# Side-chain swaps in a minibinder against a Thalassolituus toxin

The target is a toxin from Thalassolituus.

Target sequence: MAHYSLTPAAQADLRHLKAYSDDRWGVRHTREYLMALRTSLQTLADNPGIGKHRPEVSASSYSFPFRRHVIYYLNADTGITIFAVLHKRMVPEKHLRSEV

Starting binder sequence: MSEDEREFQELFRRMKEVVRRLERRARTPEGLEEAGRYRRGLDILLGGQLISENFEEVVKDASPEERERKERAYRRMLRSNARRLIEAAMERR

In silico complex, binder last:
Amino acid sequence: MAHYSLTPAAQADLRHLKAYSDDRWGVRHTREYLMALRTSLQTLADNPGIGKHRPEVSASSYSFPFRRHVIYYLNADTGITIFAVLHKRMVPEKHLRSEV
Amino acid sequence: MSEDEREFQELFRRMKEVVRRLERRARTPEGLEEAGRYRRGLDILLGGQLISENFEEVVKDASPEERERKERAYRRMLRSNARRLIEAAMERR
Repeated sequence: MAHYSLTPAAQADLRHLKAYSDDRWGVRHTREYLMALRTSLQTLADNPGIGKHRPEVSASSYSFPFRRHVIYYLNADTGITIFAVLHKRMVPEKHLRSEV
Repeated sequence: MSEDEREFQELFRRMKEVVRRLERRARTPEGLEEAGRYRRGLDILLGGQLISENFEEVVKDASPEERERKERAYRRMLRSNARRLIEAAMERR
């Protein structure tokens, strides 16, 4: 089972997400969303090649869409490092569309 | 839909029903432990299902060669998740 970790910035992204979602949709909905996100992070760590390579961010960067967010990660030998989890309206449009 | 994807979705559907049934009827420590084992198996499948729900967005704009590489990785993931579930079921022996 591969490992994943979050940078301090990604942890802050999740805290922001939690606070926003708690206020908008309530604690139960947020808990379910964050549980699903964590399960997806583990699956992504086990299968890091599934994400889209994002060399414009950095040479080893990848992204994977998750519902209304985009997960950004670095792929390393022993696992992945999540460095951002951003709502889709906060990411560059080219990461939401294929071509421009 | 590929055969691997069809088989995965069917396994996921069946597993959800099994887990719901076990959790509704669990009253003893042994019953609760059994429901817990099946729930862990379902969580493995859930990870695959959540990736599946977002996978087309990843590949919709990929070159044919990149799409094929991603699709192979995706099918490998589906098969691995199904294998893990089968192994979890056999551990009850």

All structures and binding outcomes here are computed predictions, with no measurements behind them.

## Mutant 1: Asn54Glu

Asn54 lies in helix 2 of the starting binder, which is placed too uncertainly on the target for contacts to be assigned. What does a negative charge here do?

Result: The predicted effect is negative, and the starting design remains the current lead. The mutant's placement is also uncertain, so contacts offer no explanation.

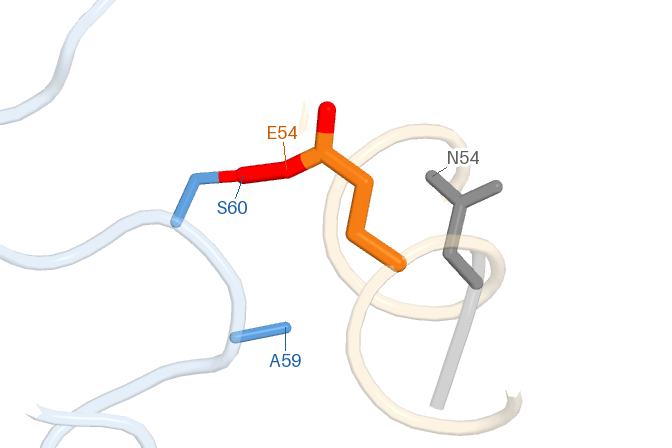
Asn54Glu near target Ala59 and Ser60, with the old binder laid onto the new pose, the old side chain gray, the new one orange and target residues blue. In every panel, a dashed line is a polar contact in that particular model; the text follows the consensus of the predictions, so the two can differ.

## Mutant 2: Leu50Tyr

Binder Leu50, also in helix 2, likewise has no assignable partners. How does a larger, aromatic side chain fare?

Result: The swap is predicted to be advantageous and is carried forward. Tyr50 rests against target Ala36 and Phe66. Its broad ring probably covers this nonpolar patch better than leucine can, helping to settle the helix.

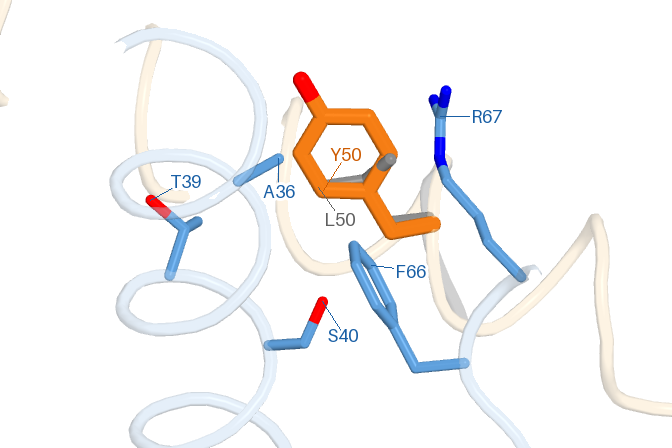
Leu50Tyr with target Ala36, Thr39, Ser40, Phe66 and Arg67.

## Mutant 3: Ser52Ala

Ser52 in binder helix 2 makes no consistent contact with the target. Does removing its hydroxyl matter?

Result: The predicted effect is positive, and Ala52 joins the current lead. It has no regular target partner either. Alanine favors helices more than serine does, so it may stabilize the binding helix.

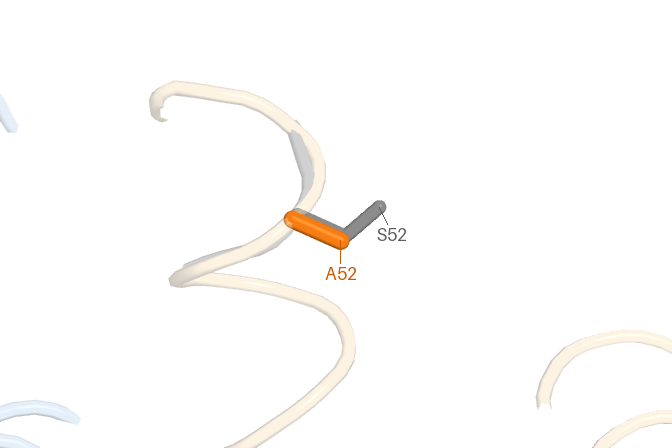
Ser52Ala, with no target residue close enough to draw.

## Mutant 4: Asn54Glu

In the current lead, Asn54 lies against target Phe64 and Pro65 and hydrogen-bonds to the backbone of target Arg67. How does glutamate fare in this setting?

Result: It is predicted to be severely damaging and is not kept. The binder can no longer be placed reliably. Losing the amide's hydrogen bond might contribute, but there are no dependable new contacts to support that idea.

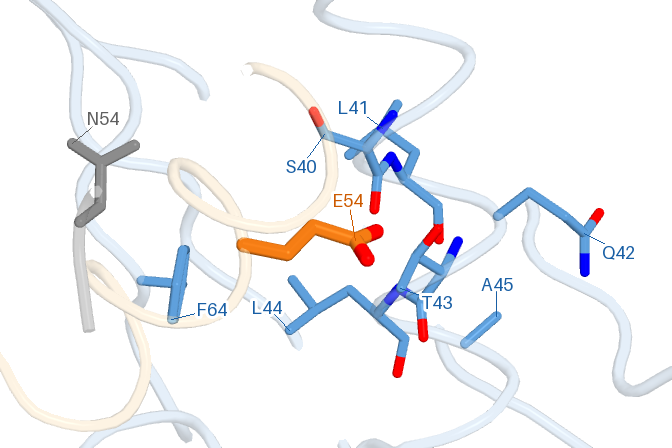
Asn54Glu laid onto the earlier design's pose, with target Ser40 through Ala45 and Phe64.

## Mutant 5: Ala62Met

Ala62 sits in a binder loop and has no lasting target contact. What follows from giving it a long, nonpolar side chain?

Result: The predicted effect is negative, so Ala62 stays. The mutant's position on the target is uncertain, leaving the cause unclear.

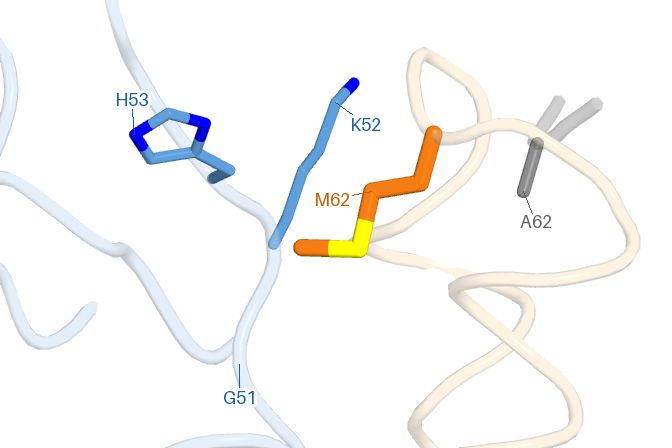
Ala62Met laid onto the earlier design's pose, with target Gly51, Lys52 and His53.

## Mutant 6: Val18Ile

Val18 in binder helix 1 does not consistently reach the target. What does one extra carbon do?

Result: The swap is predicted to be tolerated, and the current lead is unchanged. Ile18 finds no steady partner, and the two branched, nonpolar side chains probably serve the fold similarly.

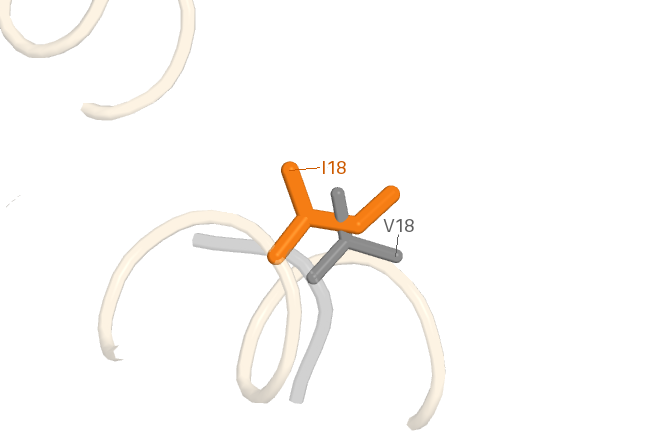
Val18Ile, with no target residue within drawing range.

## Mutant 7: Leu85Ala

Leu85 in binder helix 3 has no regular partner on the target. What happens when it is trimmed to alanine?

Result: Trimming is predicted to be advantageous, and Ala85 is kept. It makes no steady target contact, so contacts do not explain the gain. A change in how the binder's helices fit together is one possibility.

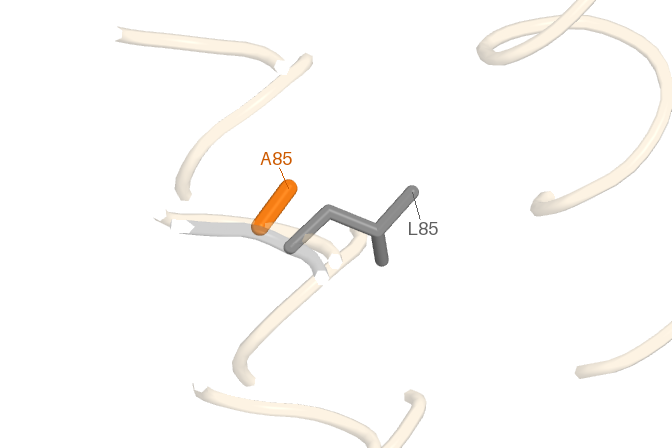
Leu85Ala, with no target residue near enough to show.

## Mutant 8: Asn54Glu

With Ala85 in place, binder Asn54 touches target Phe64 and Pro65 but lacks the hydrogen bond to target Arg67. What does glutamate do here?

Result: The predicted effect is positive, making this the current lead. Glu54 lies along target Phe64, Pro65 and Phe66 and hydrogen-bonds to the Arg67 backbone. Binder Tyr50 gains contact with target Thr39 but loses a hydrogen bond to target Arg67, while binder Phe55 and Met77 lose their packing against target Ile50.

Glutamate's longer reach may suit this arrangement. Yet the same swap is unfavorable in mutants 1 and 4, and mutant 4 differs from this one only at position 85, so the benefit depends on the rest of the binder.

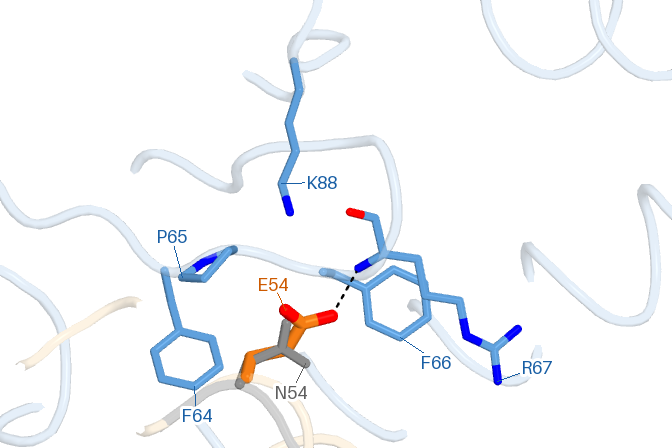
Asn54Glu with target Phe64, Pro65, Phe66, Arg67 and Lys88.

## Mutant 9: Met77Asn

Met77 in binder helix 3 rests on target Thr43 and Asn47. How does a shorter, polar amide compare?

Result: Asparagine is predicted to be highly damaging, and Met77 stays. Asn77 hydrogen-bonds to the backbone of target Thr43 and touches target Asn47 and Ile50, and binder Lys70 also meets that isoleucine. The added bond probably cannot repay the cost of burying a polar group and losing methionine's nonpolar bulk.

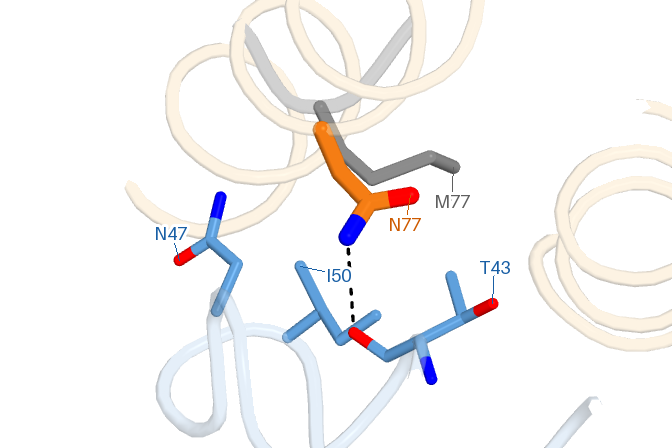
Met77Asn with target Thr43, Asn47 and Ile50.

## Mutant 10: Leu46Ala

Leu46 in binder helix 2 only grazes target Thr39. Does shortening it change anything?

Result: The predicted effect is neutral, and the current lead keeps Leu46. Alanine makes similarly faint contact with target Thr39, suggesting that leucine's bulk adds little to the interface.

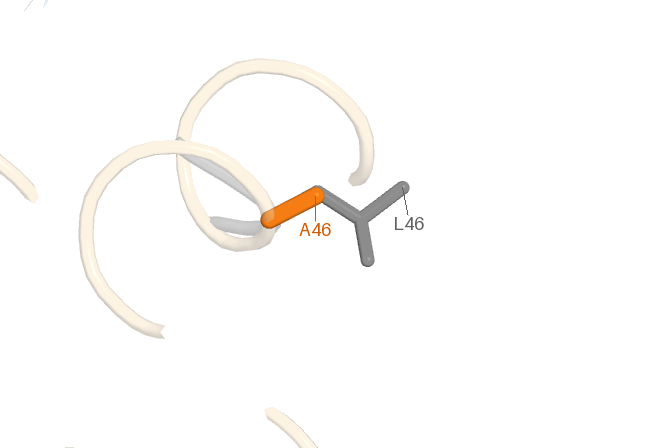
Leu46Ala, with no target residue close enough to draw.

## Mutant 11: Glu57Tyr

Glu57 in binder helix 2 contacts target Pro65 and forms a salt bridge with target Lys88. What comes of trading its charge for a ring?

Result: The trade is predicted to be damaging and is dropped. Tyr57 touches target Glu99 in place of those partners, and binder Lys70 gains contact with target Ile50. Loss of the charge pair is the likely cost.

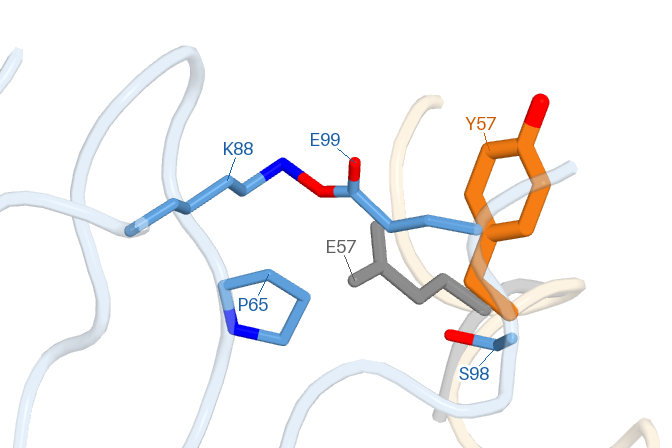
Glu57Tyr with target Pro65, Lys88, Ser98 and Glu99.

## Mutant 12: Leu46His

Binder Leu46 still makes only glancing contact with target Thr39. How does a polar ring fare there?

Result: Histidine is predicted to be tolerated but is not adopted. It too just brushes target Thr39. Three dissimilar side chains fare alike, probably because this position is peripheral.

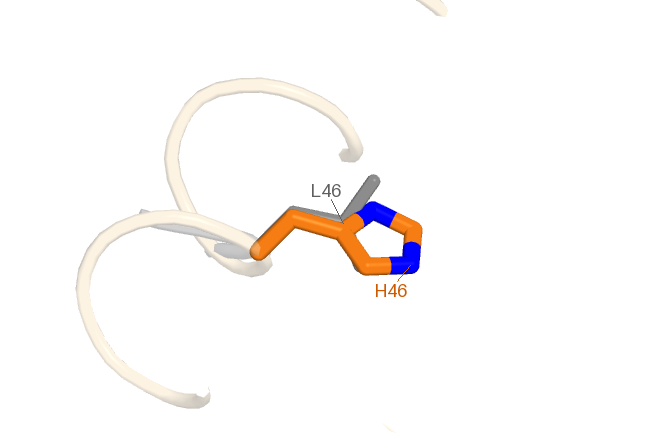
Leu46His, with no target residue within drawing range.

## Mutant 13: Glu54Tyr/Phe55Leu

In binder helix 2, Glu54 contacts target Phe64, Pro65 and Phe66 and bonds to the Arg67 backbone, while Phe55 skims target Ile50. What if they become tyrosine and leucine?

Result: The predicted effect is negative, and neither swap is kept. Tyr54 retains glutamate's contacts and also lies against target Arg67. Leu55 still skims target Ile50, against which binder Lys70 and Met77 now settle. These added contacts do not explain the decline, and neither swap can be singled out.

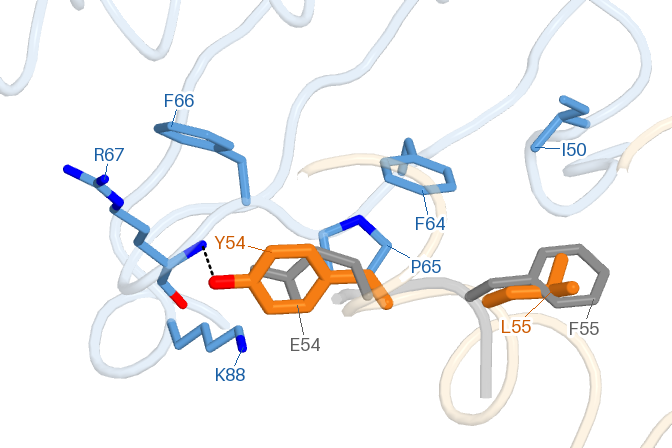
Glu54Tyr/Phe55Leu with target Ile50, Phe64 through Arg67, and Lys88.

## Mutant 14: Glu54Leu/Arg84Phe

Binder Glu54 engages target Phe64 through Arg67, and Arg84 in binder helix 3 forms a salt bridge with target Asp46. What happens when both become nonpolar?

Result: Together the swaps are predicted to be severely damaging, so the current lead stands. No reliable placement emerges. Removing a hydrogen bond and a salt bridge at once is a plausible cause, though each swap's share is unknown.

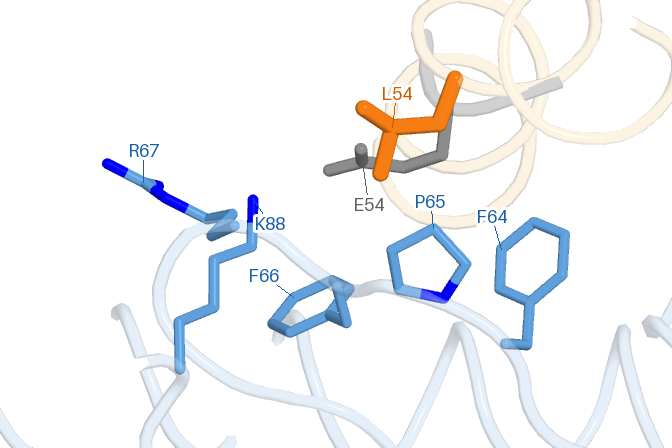
Glu54Leu with target Phe64 through Arg67 and Lys88.

## Mutant 15: Val18Ile/Lys70Ala

Binder Val18 has no steady target partner, whereas Lys70 in binder helix 3 hydrogen-bonds to the backbones of target Gly49 and Gly51. What comes of enlarging the first and shortening the second?

Result: The pair is predicted to be advantageous, and both swaps are kept. Ile18 still lacks a partner, and Ala70 only brushes target Gly49 and Ile50. Binder Arg69 takes over the bonds to both glycines, and binder Ala73 gains contact with target Gly49.

A smaller residue at 70 may let this target loop sit more snugly against the helix. Val18Ile alone is neutral in an earlier setting, but Lys70Ala is not tested alone, so the credit stays with the pair.

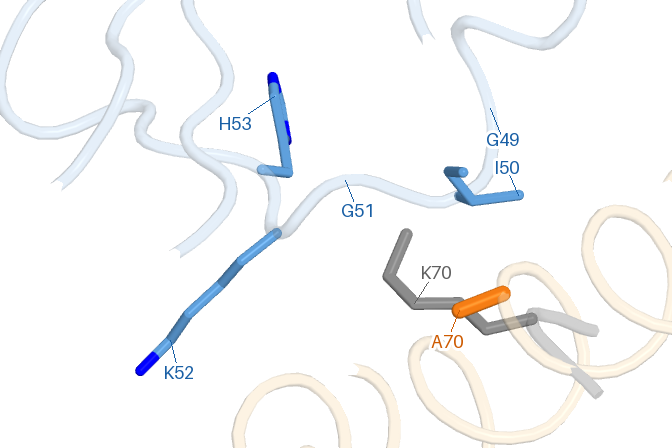
Lys70Ala with target Gly49, Ile50, Gly51, Lys52 and His53.

## Mutant 16: Gly47Leu

Gly47 in binder helix 2 hydrogen-bonds through its own backbone to target Thr43. What does adding a branched side chain do?

Result: The predicted effect is strongly negative, and Gly47 stays. Leu47 touches target Thr39, and the bond to Thr43 is gone. Binder Phe55 and Val58 gain contacts with target Ile50 and Gly51, respectively. Leucine's bulk probably blocks the close approach of the binder and target helices.

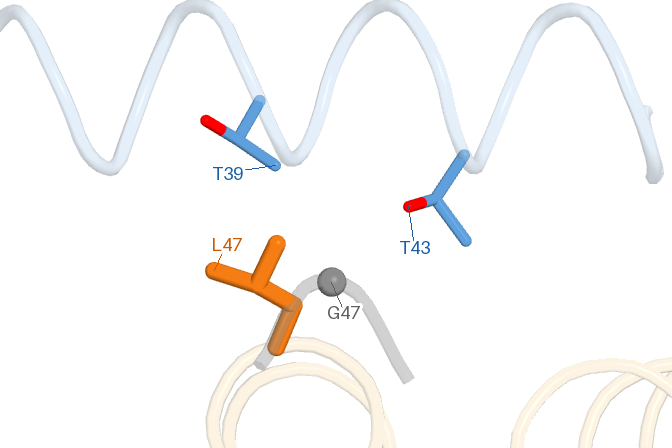
Gly47Leu with target Thr39 and Thr43.

## Val18Ile/Leu50Tyr/Ser52Ala/Asn54Glu/Lys70Ala/Leu85Ala

The best design overall is mutant 15, which carries these six swaps. Relative to the start, their combined predicted effect is strongly positive, and the interface is modelled with confidence.

Final binder sequence: MSEDEREFQELFRRMKEIVRRLERRARTPEGLEEAGRYRRGLDILLGGQYIAEEFEEVVKDASPEERERAERAYRRMLRSNARRAIEAAMERR

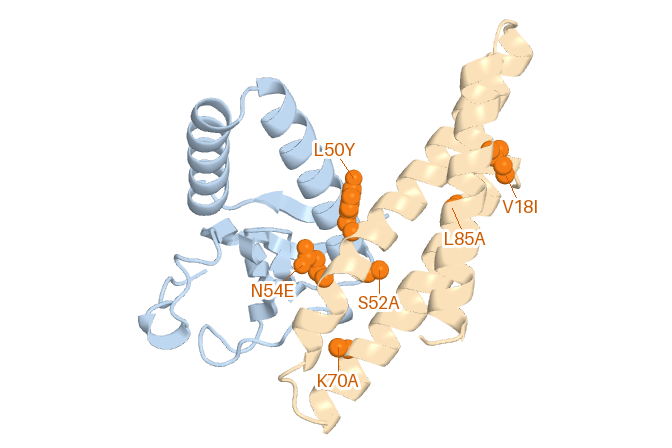
The final complex, with the target pale blue, the binder pale orange and side chains that differ from the start as orange spheres.

## What this target wants from a binder

Along binder helix 2, the predictions favor an aromatic Tyr50 against target Ala36, Thr39 and Phe66. Nonpolar binder Ile51 covers target Thr43, Leu44, Ile50 and Phe64, and binder Val58 meets target Lys52, Phe64 and Pro65, though neither position is varied here. The predictions also favor tiny Gly47 beside target Thr43, acidic Glu57 opposite target Lys88 and, once binder Ala85 is present, Glu54 along target Phe64 through Arg67.

On helix 3, they favor nonpolar Met77 against target Thr43 and Asn47, with Arg69 bonding to the backbone of the target's Gly49 to Gly51 loop and small residues at binder positions 70 and 73. Alanine is preferred at the noncontacting binder positions 52 and 85, while position 46 is permissive.

The predictions argue against bulk at binder positions 47 and 62, a short polar residue at 77, trading away the charge at 57, and making 54 and 84 nonpolar together.